Student: What is the starting design, and how does it sit on its target?

Tutor: It is an 89-residue helical minibinder against a DUF3757 domain-containing protein from Vibrio. All structures and outcomes here come from computer prediction, with nothing measured experimentally.

Student: The target sequence is: MKTMLFLFLVLFLSPYALSQKNKDYKNGEELNKLCESGSEYHENRIFDGLSSSEYINWTQVELINASSRYDYSSTMINHAGDEYISCDLIVDYKYNDKRISINSTYLVSLENDQIKSTETSTKKAVRDFIVRVIVN

The starting binder is: MSEVLREAEELFSFFLELRAEGGGASSRNPRRFRFDLHKLVALVRQQREEISDEEFRKILERLRKIAEYSDNSTIASYIRRAIAEFERS

The predicted pose of the binder on its target:
Amino acid sequence: MKTMLFLFLVLFLSPYALSQKNKDYKNGEELNKLCESGSEYHENRIFDGLSSSEYINWTQVELINASSRYDYSSTMINHAGDEYISCDLIVDYKYNDKRISINSTYLVSLENDQIKSTETSTKKAVRDFIVRVIVN
Amino acid sequence: MSEVLREAEELFSFFLELRAEGGGASSRNPRRFRFDLHKLVALVRQQREEISDEEFRKILERLRKIAEYSDNSTIASYIRRAIAEFERS
């Protein structure tokens, strides 16, 4: 099982790329727009994590800006037979008159444009925010 | 005035400003407005027990007006689902 995972990923990438489905994203600009269109869902999951923390007064968290872009260093990712892209999200918050910027990642399906927010990435973003509040 | 009602009033004022500035705030709703809306819904969900019935009614009325005046069907639908949730509890 362990050594076959790599071969599995390589095989899925090759034939999946050749068999193109209902949507055909041709360039980085289109992939960036796909990332941008889906980022709010991941942002909301991050905020939900902030709202349950005892270490911050989440009512003082304000959004300054958020942007998302396609991660050019990643290839298309096969996950359970679906092809995904990786999106890099940067969120700028204001907290008690201080600016706190958080980086986080999420995946978007190329087949149906569905957002996959991972719990690991969400929890890491929340932890990073809290650490910056505590240290500063 | 409770903190939650104050936040609802501030969100409504923000909505009206966006409508006046853009000619249709829901069609040009900035990401900040949607963030503040999500935040208000979370606040109501968490602090319902600390909000008087009168204040709760006022908060829902503000949300209904936003949904009614919004030309963005996604925002209106989100608000209506939130109101339905709140009224069942």
């Amino acid at each position: 099982m362990k050594t076959m995972l790599f071969l599995f990923l390589v095989l899925f990438l090759s034939p999946y790329a050749l068999s193109q489905k209902n949507k055909d994203y041709k360039n980085g600009e289109e992939l960036n727009k796909l990332c941008e269109s889906g980022s709010e869902y991941h942002e909301n999951r991050i905020f939900d994590g902030l709202s349950s923390s005892e270490y911050i007064n989440w009512t003082q968290v304000e959004l300054i800006n958020a942007s998302s872009r396609y991660d050019y260093s990643s290839t298309m990712i096969n996950h359970a037979g679906d092809e995904y892209i990786s999106c890099d999200l940067i969120v700028d918050y204001k907290y008690n008159d201080k600016r706190i910027s958080i980086n986080s990642t999420y995946l978007v399906s190329l087949e149906n444009d569905q957002i996959k927010s991972t719990e690991t990435s969400t929890k890491k973003a929340v932890r990073d925010f809290i650490v910056r509040v505590i240290v500063n | 005035m409770s903190e939650v009602l104050r936040e609802a009033e501030e969100l409504f004022s923000f909505f009206l400003e966006l409508r006046a500035e853009g000619g249709g705030a829901s069609s040009r709703n900035p990401r900040r407005f949607r963030f503040d809306l999500h935040k208000l819904v979370a606040l109501v969900r968490q602090q319902r027990e600390e909000i008087s019935d009168e204040e709760f009614r006022k908060i829902l009325e503000r949300l209904r007006k936003i949904a009614e005046y919004s030309d963005n069907s996604t925002i209106a639908s989100y608000i209506r689902r939130a109101i339905a949730e709140f009224e069942r509890s």

Which residues meet?

Tutor: The binder's second helix lies against a helix and a strand of the target. Binder R31 and R34 form salt bridges with target E43 and E40, while binder F35 nestles among target F47, V61, E62, L63 and Y93. Further along, binder H38 and K39 meet target F47, and binder K39, L43 and Q46 rest against target W58. Each design is compared with the reference, the best binder so far.

Student: What does R34Y+A42E do to the binder?

Tutor: Predicted binding is sharply reduced, and no reliable pose emerges. Tyrosine cannot keep R34's salt bridge to target E40, and glutamate puts a charge where A42 grazes target W58. Either could be responsible.

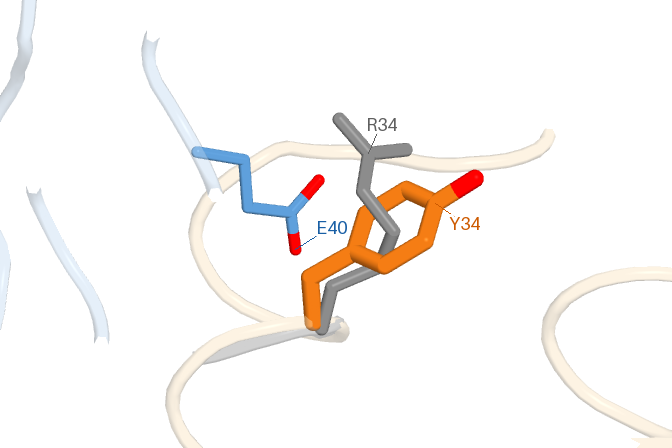
R34Y near target E40, overlaid on the reference pose, with the old side chain gray, the new orange and target residues blue. Here and below, any dashes link polar atoms that lie close in one sampled model; only those that persist from model to model count as bonds in the text.

Student: And R31L+F35L+K39F?

Tutor: The calculation strongly disfavors it and cannot place it confidently. Leucine removes R31's charge beside target E43, F35 loses its ring, and phenylalanine lacks K39's amine for hydrogen bonding to the backbone of target T59 and V61.

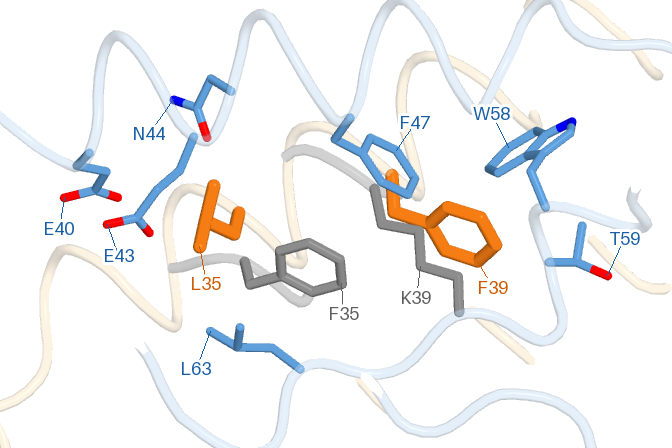
K39F and F35L overlaid near target F47, W58, T59 and L63.

Student: What about K39H alone?

Tutor: It is predicted to be highly deleterious, leaving the pose uncertain. Lysine runs along target F47 and W58 and reaches the backbone of T59 and V61. The shorter, stiffer histidine probably cannot do both jobs.

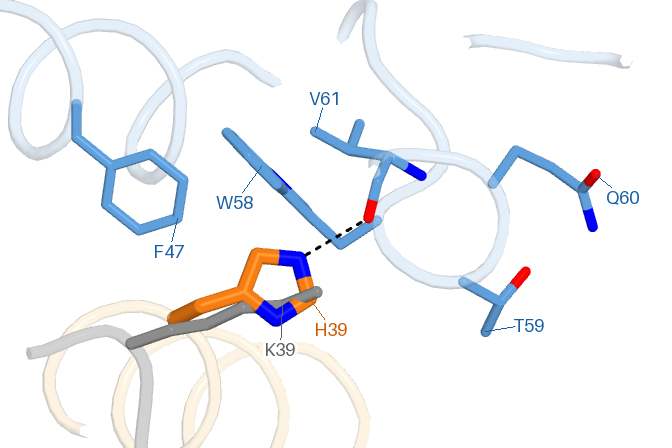
K39H beside target F47, W58, T59 and V61.

Student: How does H38T+A42I fare?

Tutor: Predicted binding falls steeply, with no dependable arrangement. H38 lies against target N44 and F47 and hydrogen-bonds to D48, which threonine may be too short to reach. Both new residues also branch near the backbone, which helices tolerate less well.

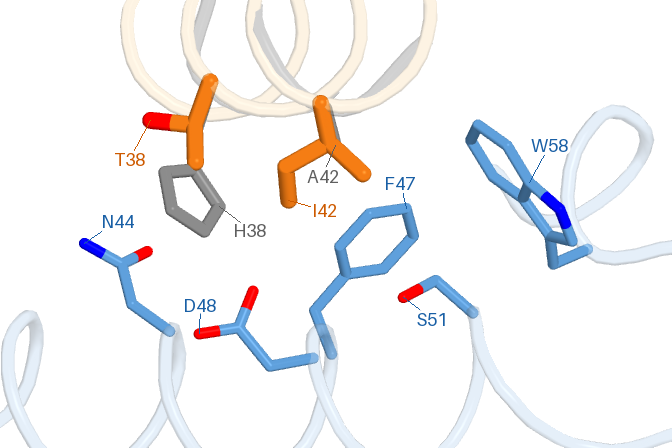
H38T and A42I overlaid near target N44, F47, D48 and W58.

Student: What happens with R31M+K39E+A42L?

Tutor: It is heavily disfavored by the calculation, and its placement is unclear. Methionine cannot form R31's salt bridge, and glutamate cannot donate K39's hydrogen bonds. Those losses could mask any effect of leucine near target W58.

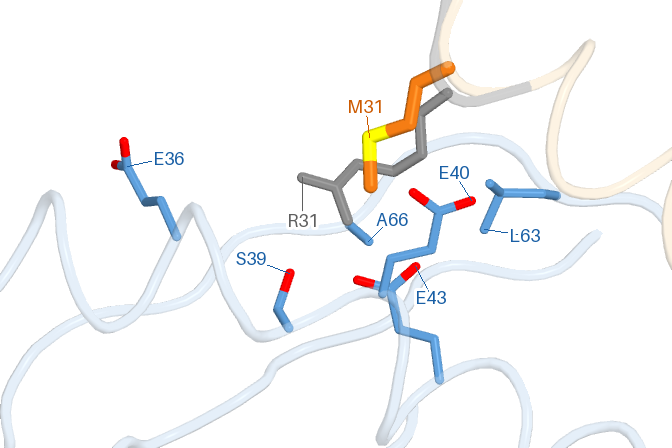
R31M overlaid near target S39, E43, L63 and A66.

Student: And R34Y+F35Y+K39M?

Tutor: Predicted binding is greatly reduced, without a trustworthy pose. Methionine resembles lysine in shape but lacks its amine. The design also gives up the salt bridge to target E40 and adds a hydroxyl to F35's largely nonpolar surroundings.

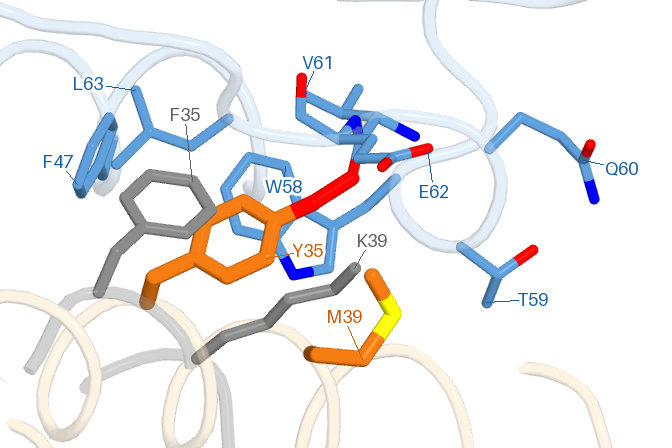
F35Y and K39M beside target F47, W58, V61 and L63.

Student: What does R31W+R34T give?

Tutor: The pair is predicted to be very deleterious, and docking is uncertain. Both arginines facing target E43 and E40 are gone, so the acidic helix plausibly loses its electrostatic partners.

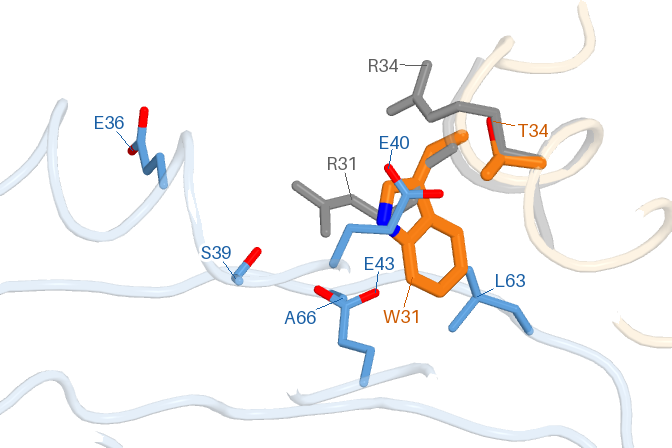
R31W and R34T overlaid near target E40 and E43.

Student: How about R31I+K39Y+Q46E?

Tutor: The calculation disfavors it by a wide margin and settles on no clear pose. Two positive charges disappear, and a negative one replaces Q46, which hydrogen-bonds to target W58. Their effects cannot be separated.

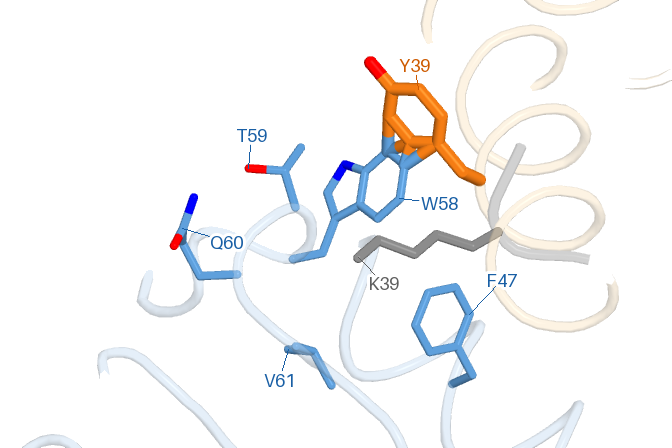
K39Y beside target F47, W58, T59 and V61.

Student: And R31Y+F35Y?

Tutor: Predicted binding is much reduced, with no convincing placement. The ring at binder position 35 survives, but its new hydroxyl may be costly to bury near target F47 and L63. Position 31 again loses its charge.

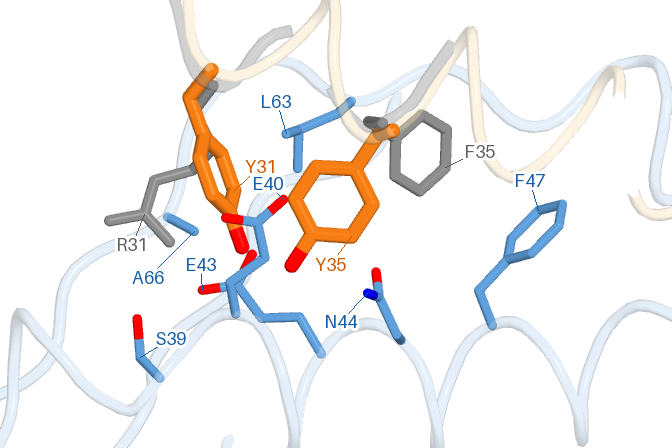
R31Y and F35Y overlaid near target E43, F47 and L63.

Student: What of E3G+R31F+F35M?

Tutor: It is predicted to be deleterious, though less severely, and still lacks a reliable pose. E3, on the binder's first helix, only brushes target T59. Losing R31's salt bridge or F35's ring seems likelier to matter.

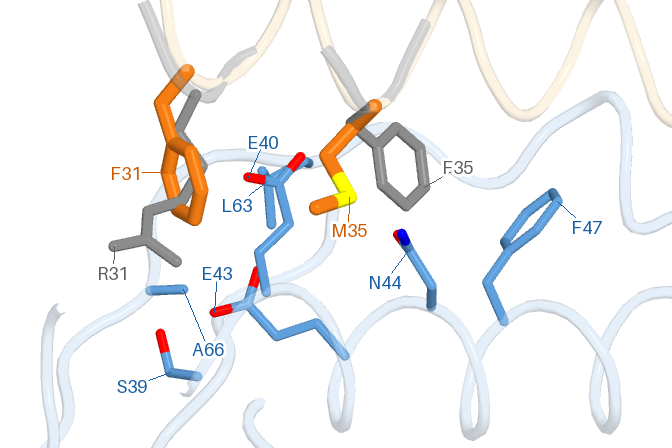
R31F and F35M overlaid near target E43, F47 and L63.

Student: How does K39Y+Q46H do?

Tutor: It is strongly disfavored by the calculation, with the binding mode unresolved. Rings replace two flexible side chains beside target W58. They could stack in principle, but probably cannot reproduce the original hydrogen bonds.

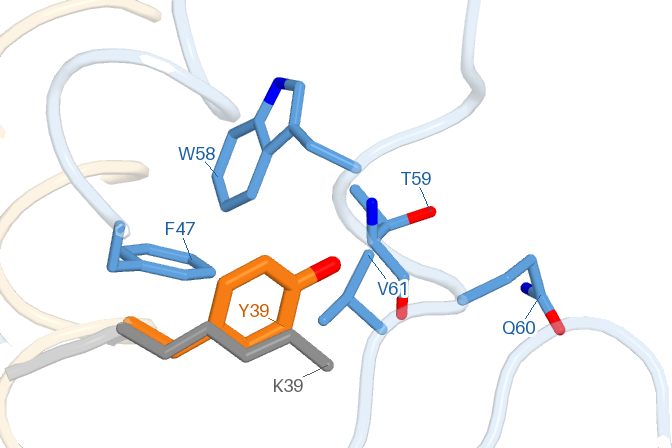
K39Y overlaid near target W58, T59 and V61.

Student: And R31S by itself?

Tutor: Predicted binding drops sharply, and the pose becomes doubtful. Arginine pairs with target E43, hydrogen-bonds to S39 and lies against L63 and A66. Serine is polar too, so the result suggests that length or positive charge matters here.

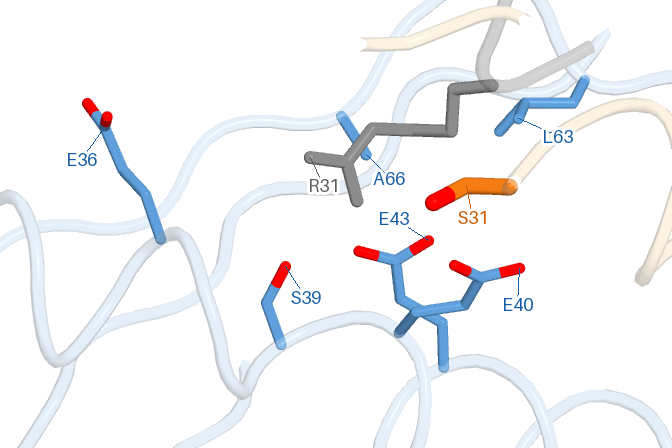
R31S overlaid near target S39, E43, L63 and A66.

Student: What does L43M do?

Tutor: Predicted binding is improved, making this the new reference. Leucine touches only target W58, whereas methionine also reaches T59, perhaps because it is longer and more flexible. Elsewhere, binder E3 gains a hydrogen bond to T59, and K39 slips off W58.

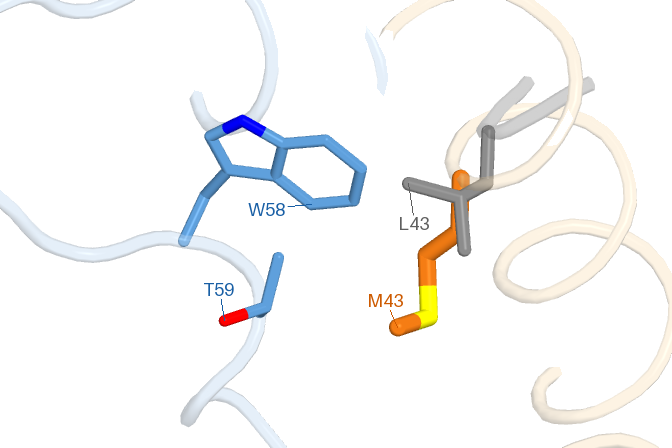
L43M beside target W58 and T59.

Student: And R34E+F35W+K39H?

Tutor: Against the reference carrying M43, it is predicted to be severely deleterious, with no credible pose. Glutamate may repel target E40, tryptophan may crowd F35's site, and K39H is already costly alone.

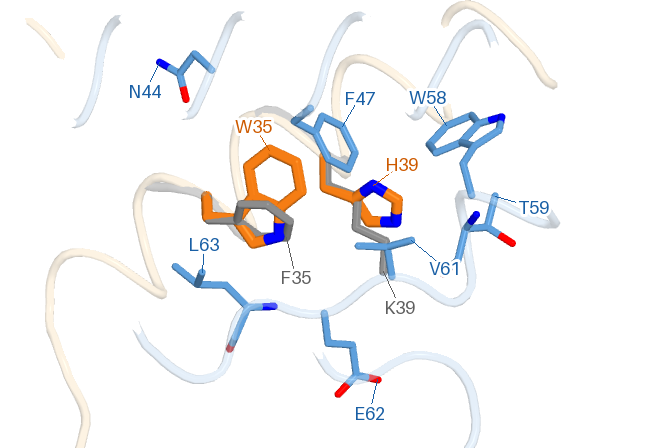
F35W and K39H overlaid near target F47, T59, V61 and L63.

Student: What about R34K+K39M?

Tutor: The calculation strongly disfavors it, and its position is uncertain. Lysine keeps a positive charge for target E40, so suspicion falls on losing K39's backbone hydrogen bonds, although neither substitution is tested alone.

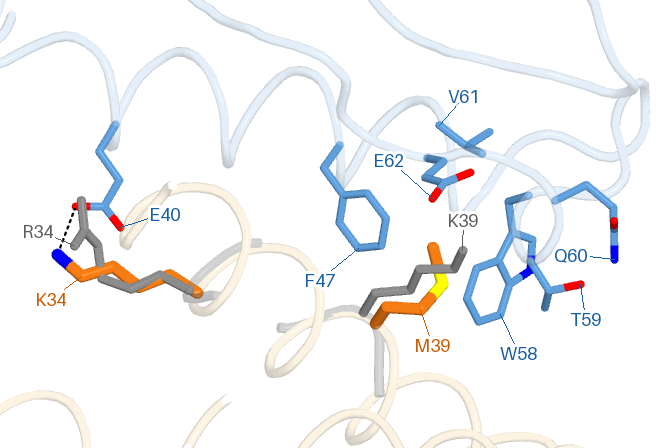
K39M and R34K beside target E40, T59 and V61.

Student: How does R31K+H38R fare?

Tutor: It is favored by the calculation and becomes the reference. K31 keeps the links to target E43 and S39 and adds a salt bridge to E36, while leaving L63. R38 stays against target F47 and trades a hydrogen bond to D48 for one to N44. Binder A42 also settles onto F47. Long, basic side chains seem to suit this acidic helix, but neither substitution can take sole credit.

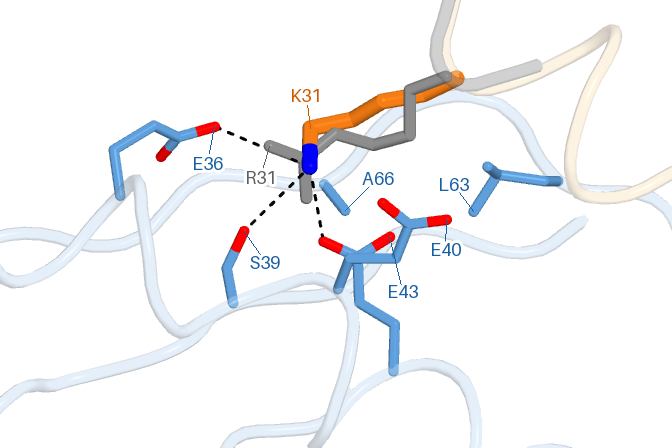
R31K beside target E36, S39, E43 and A66.

Student: And R19K+R28V+Y78F?

Tutor: Predicted binding is reduced. None of these binder positions touches the target steadily beforehand, and F78 only grazes target E40. Binder K31 loses packing against target E43, and R38 swaps its N44 hydrogen bond for a D48 salt bridge. These shifts do not clearly explain the decline.

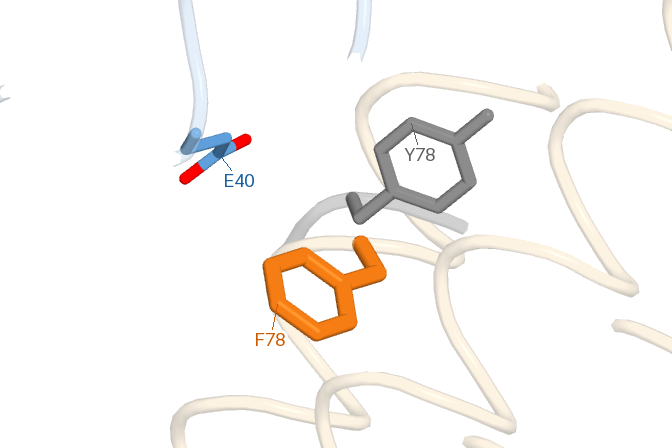
Y78F near target E40, with the old binder overlaid on the new pose.

Student: What does E21K+N29E+A42Q give?

Tutor: It is predicted to be beneficial, so the reference takes on all three. K21 and E29 make no lasting target contact, and Q42 lies against target F47 and W58, as alanine does. Binder R28 now meets target N65 and K39 returns to W58, while K31 loses its S39 hydrogen bond and E43 packing. The contacts leave the cause open.

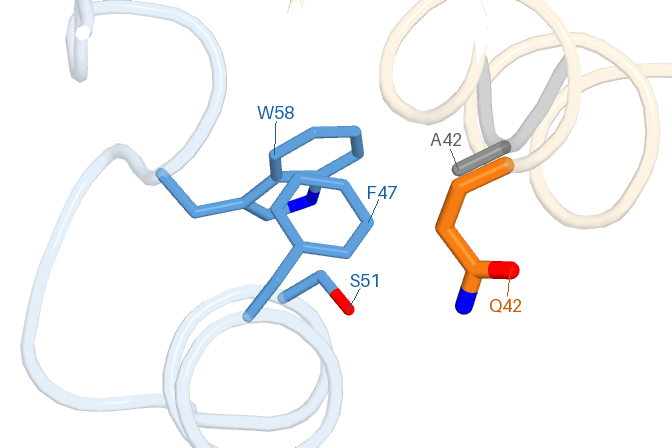
A42Q beside target F47, S51 and W58.

Student: And K31M+F35W+K39Q?

Tutor: Predicted binding is greatly reduced, with no secure pose. Methionine cannot pair with target E43, tryptophan may overfill the site by F47 and L63, and glutamine is shorter than K39 and uncharged.

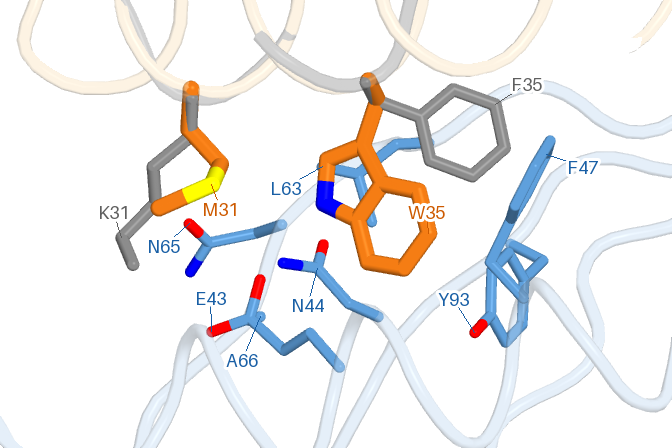
F35W and K31M overlaid near target E43, F47, L63 and Y93.

Student: Which design is best overall?

Tutor: The one carrying E21K+N29E+R31K+H38R+A42Q+L43M. Its predicted binding is far better than the start's, and its interface is modelled with confidence.

Its sequence is: MSEVLREAEELFSFFLELRAKGGGASSREPKRFRFDLRKLVQMVRQQREEISDEEFRKILERLRKIAEYSDNSTIASYIRRAIAEFERS

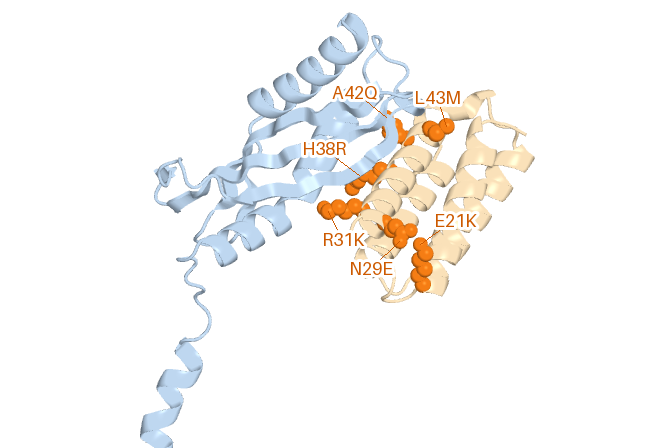
The final complex, with the target pale blue, the binder pale orange and side chains differing from the start as orange spheres.

Student: What does this target want from a binder?

Tutor: The predictions favor long, positive side chains at binder positions 31 and 34, facing target E43 and E40. They favor phenylalanine at 35, among target F47, V61, L63 and Y93, and lysine at 39, reaching the backbone of T59 and V61. Evidence is most direct at 31 and 39, since 34 and 35 change only in combinations.

Methionine at binder position 43 is favored against target W58 and T59, with binder Q46 hydrogen-bonding to W58 and the S51 backbone. Binder R38 and Q42 fit beside target F47, though their individual benefits are unproven.

The predictions argue against removing the positive charges at 31 and 34 or replacing F35 or K39, even with larger hydrophobic side chains.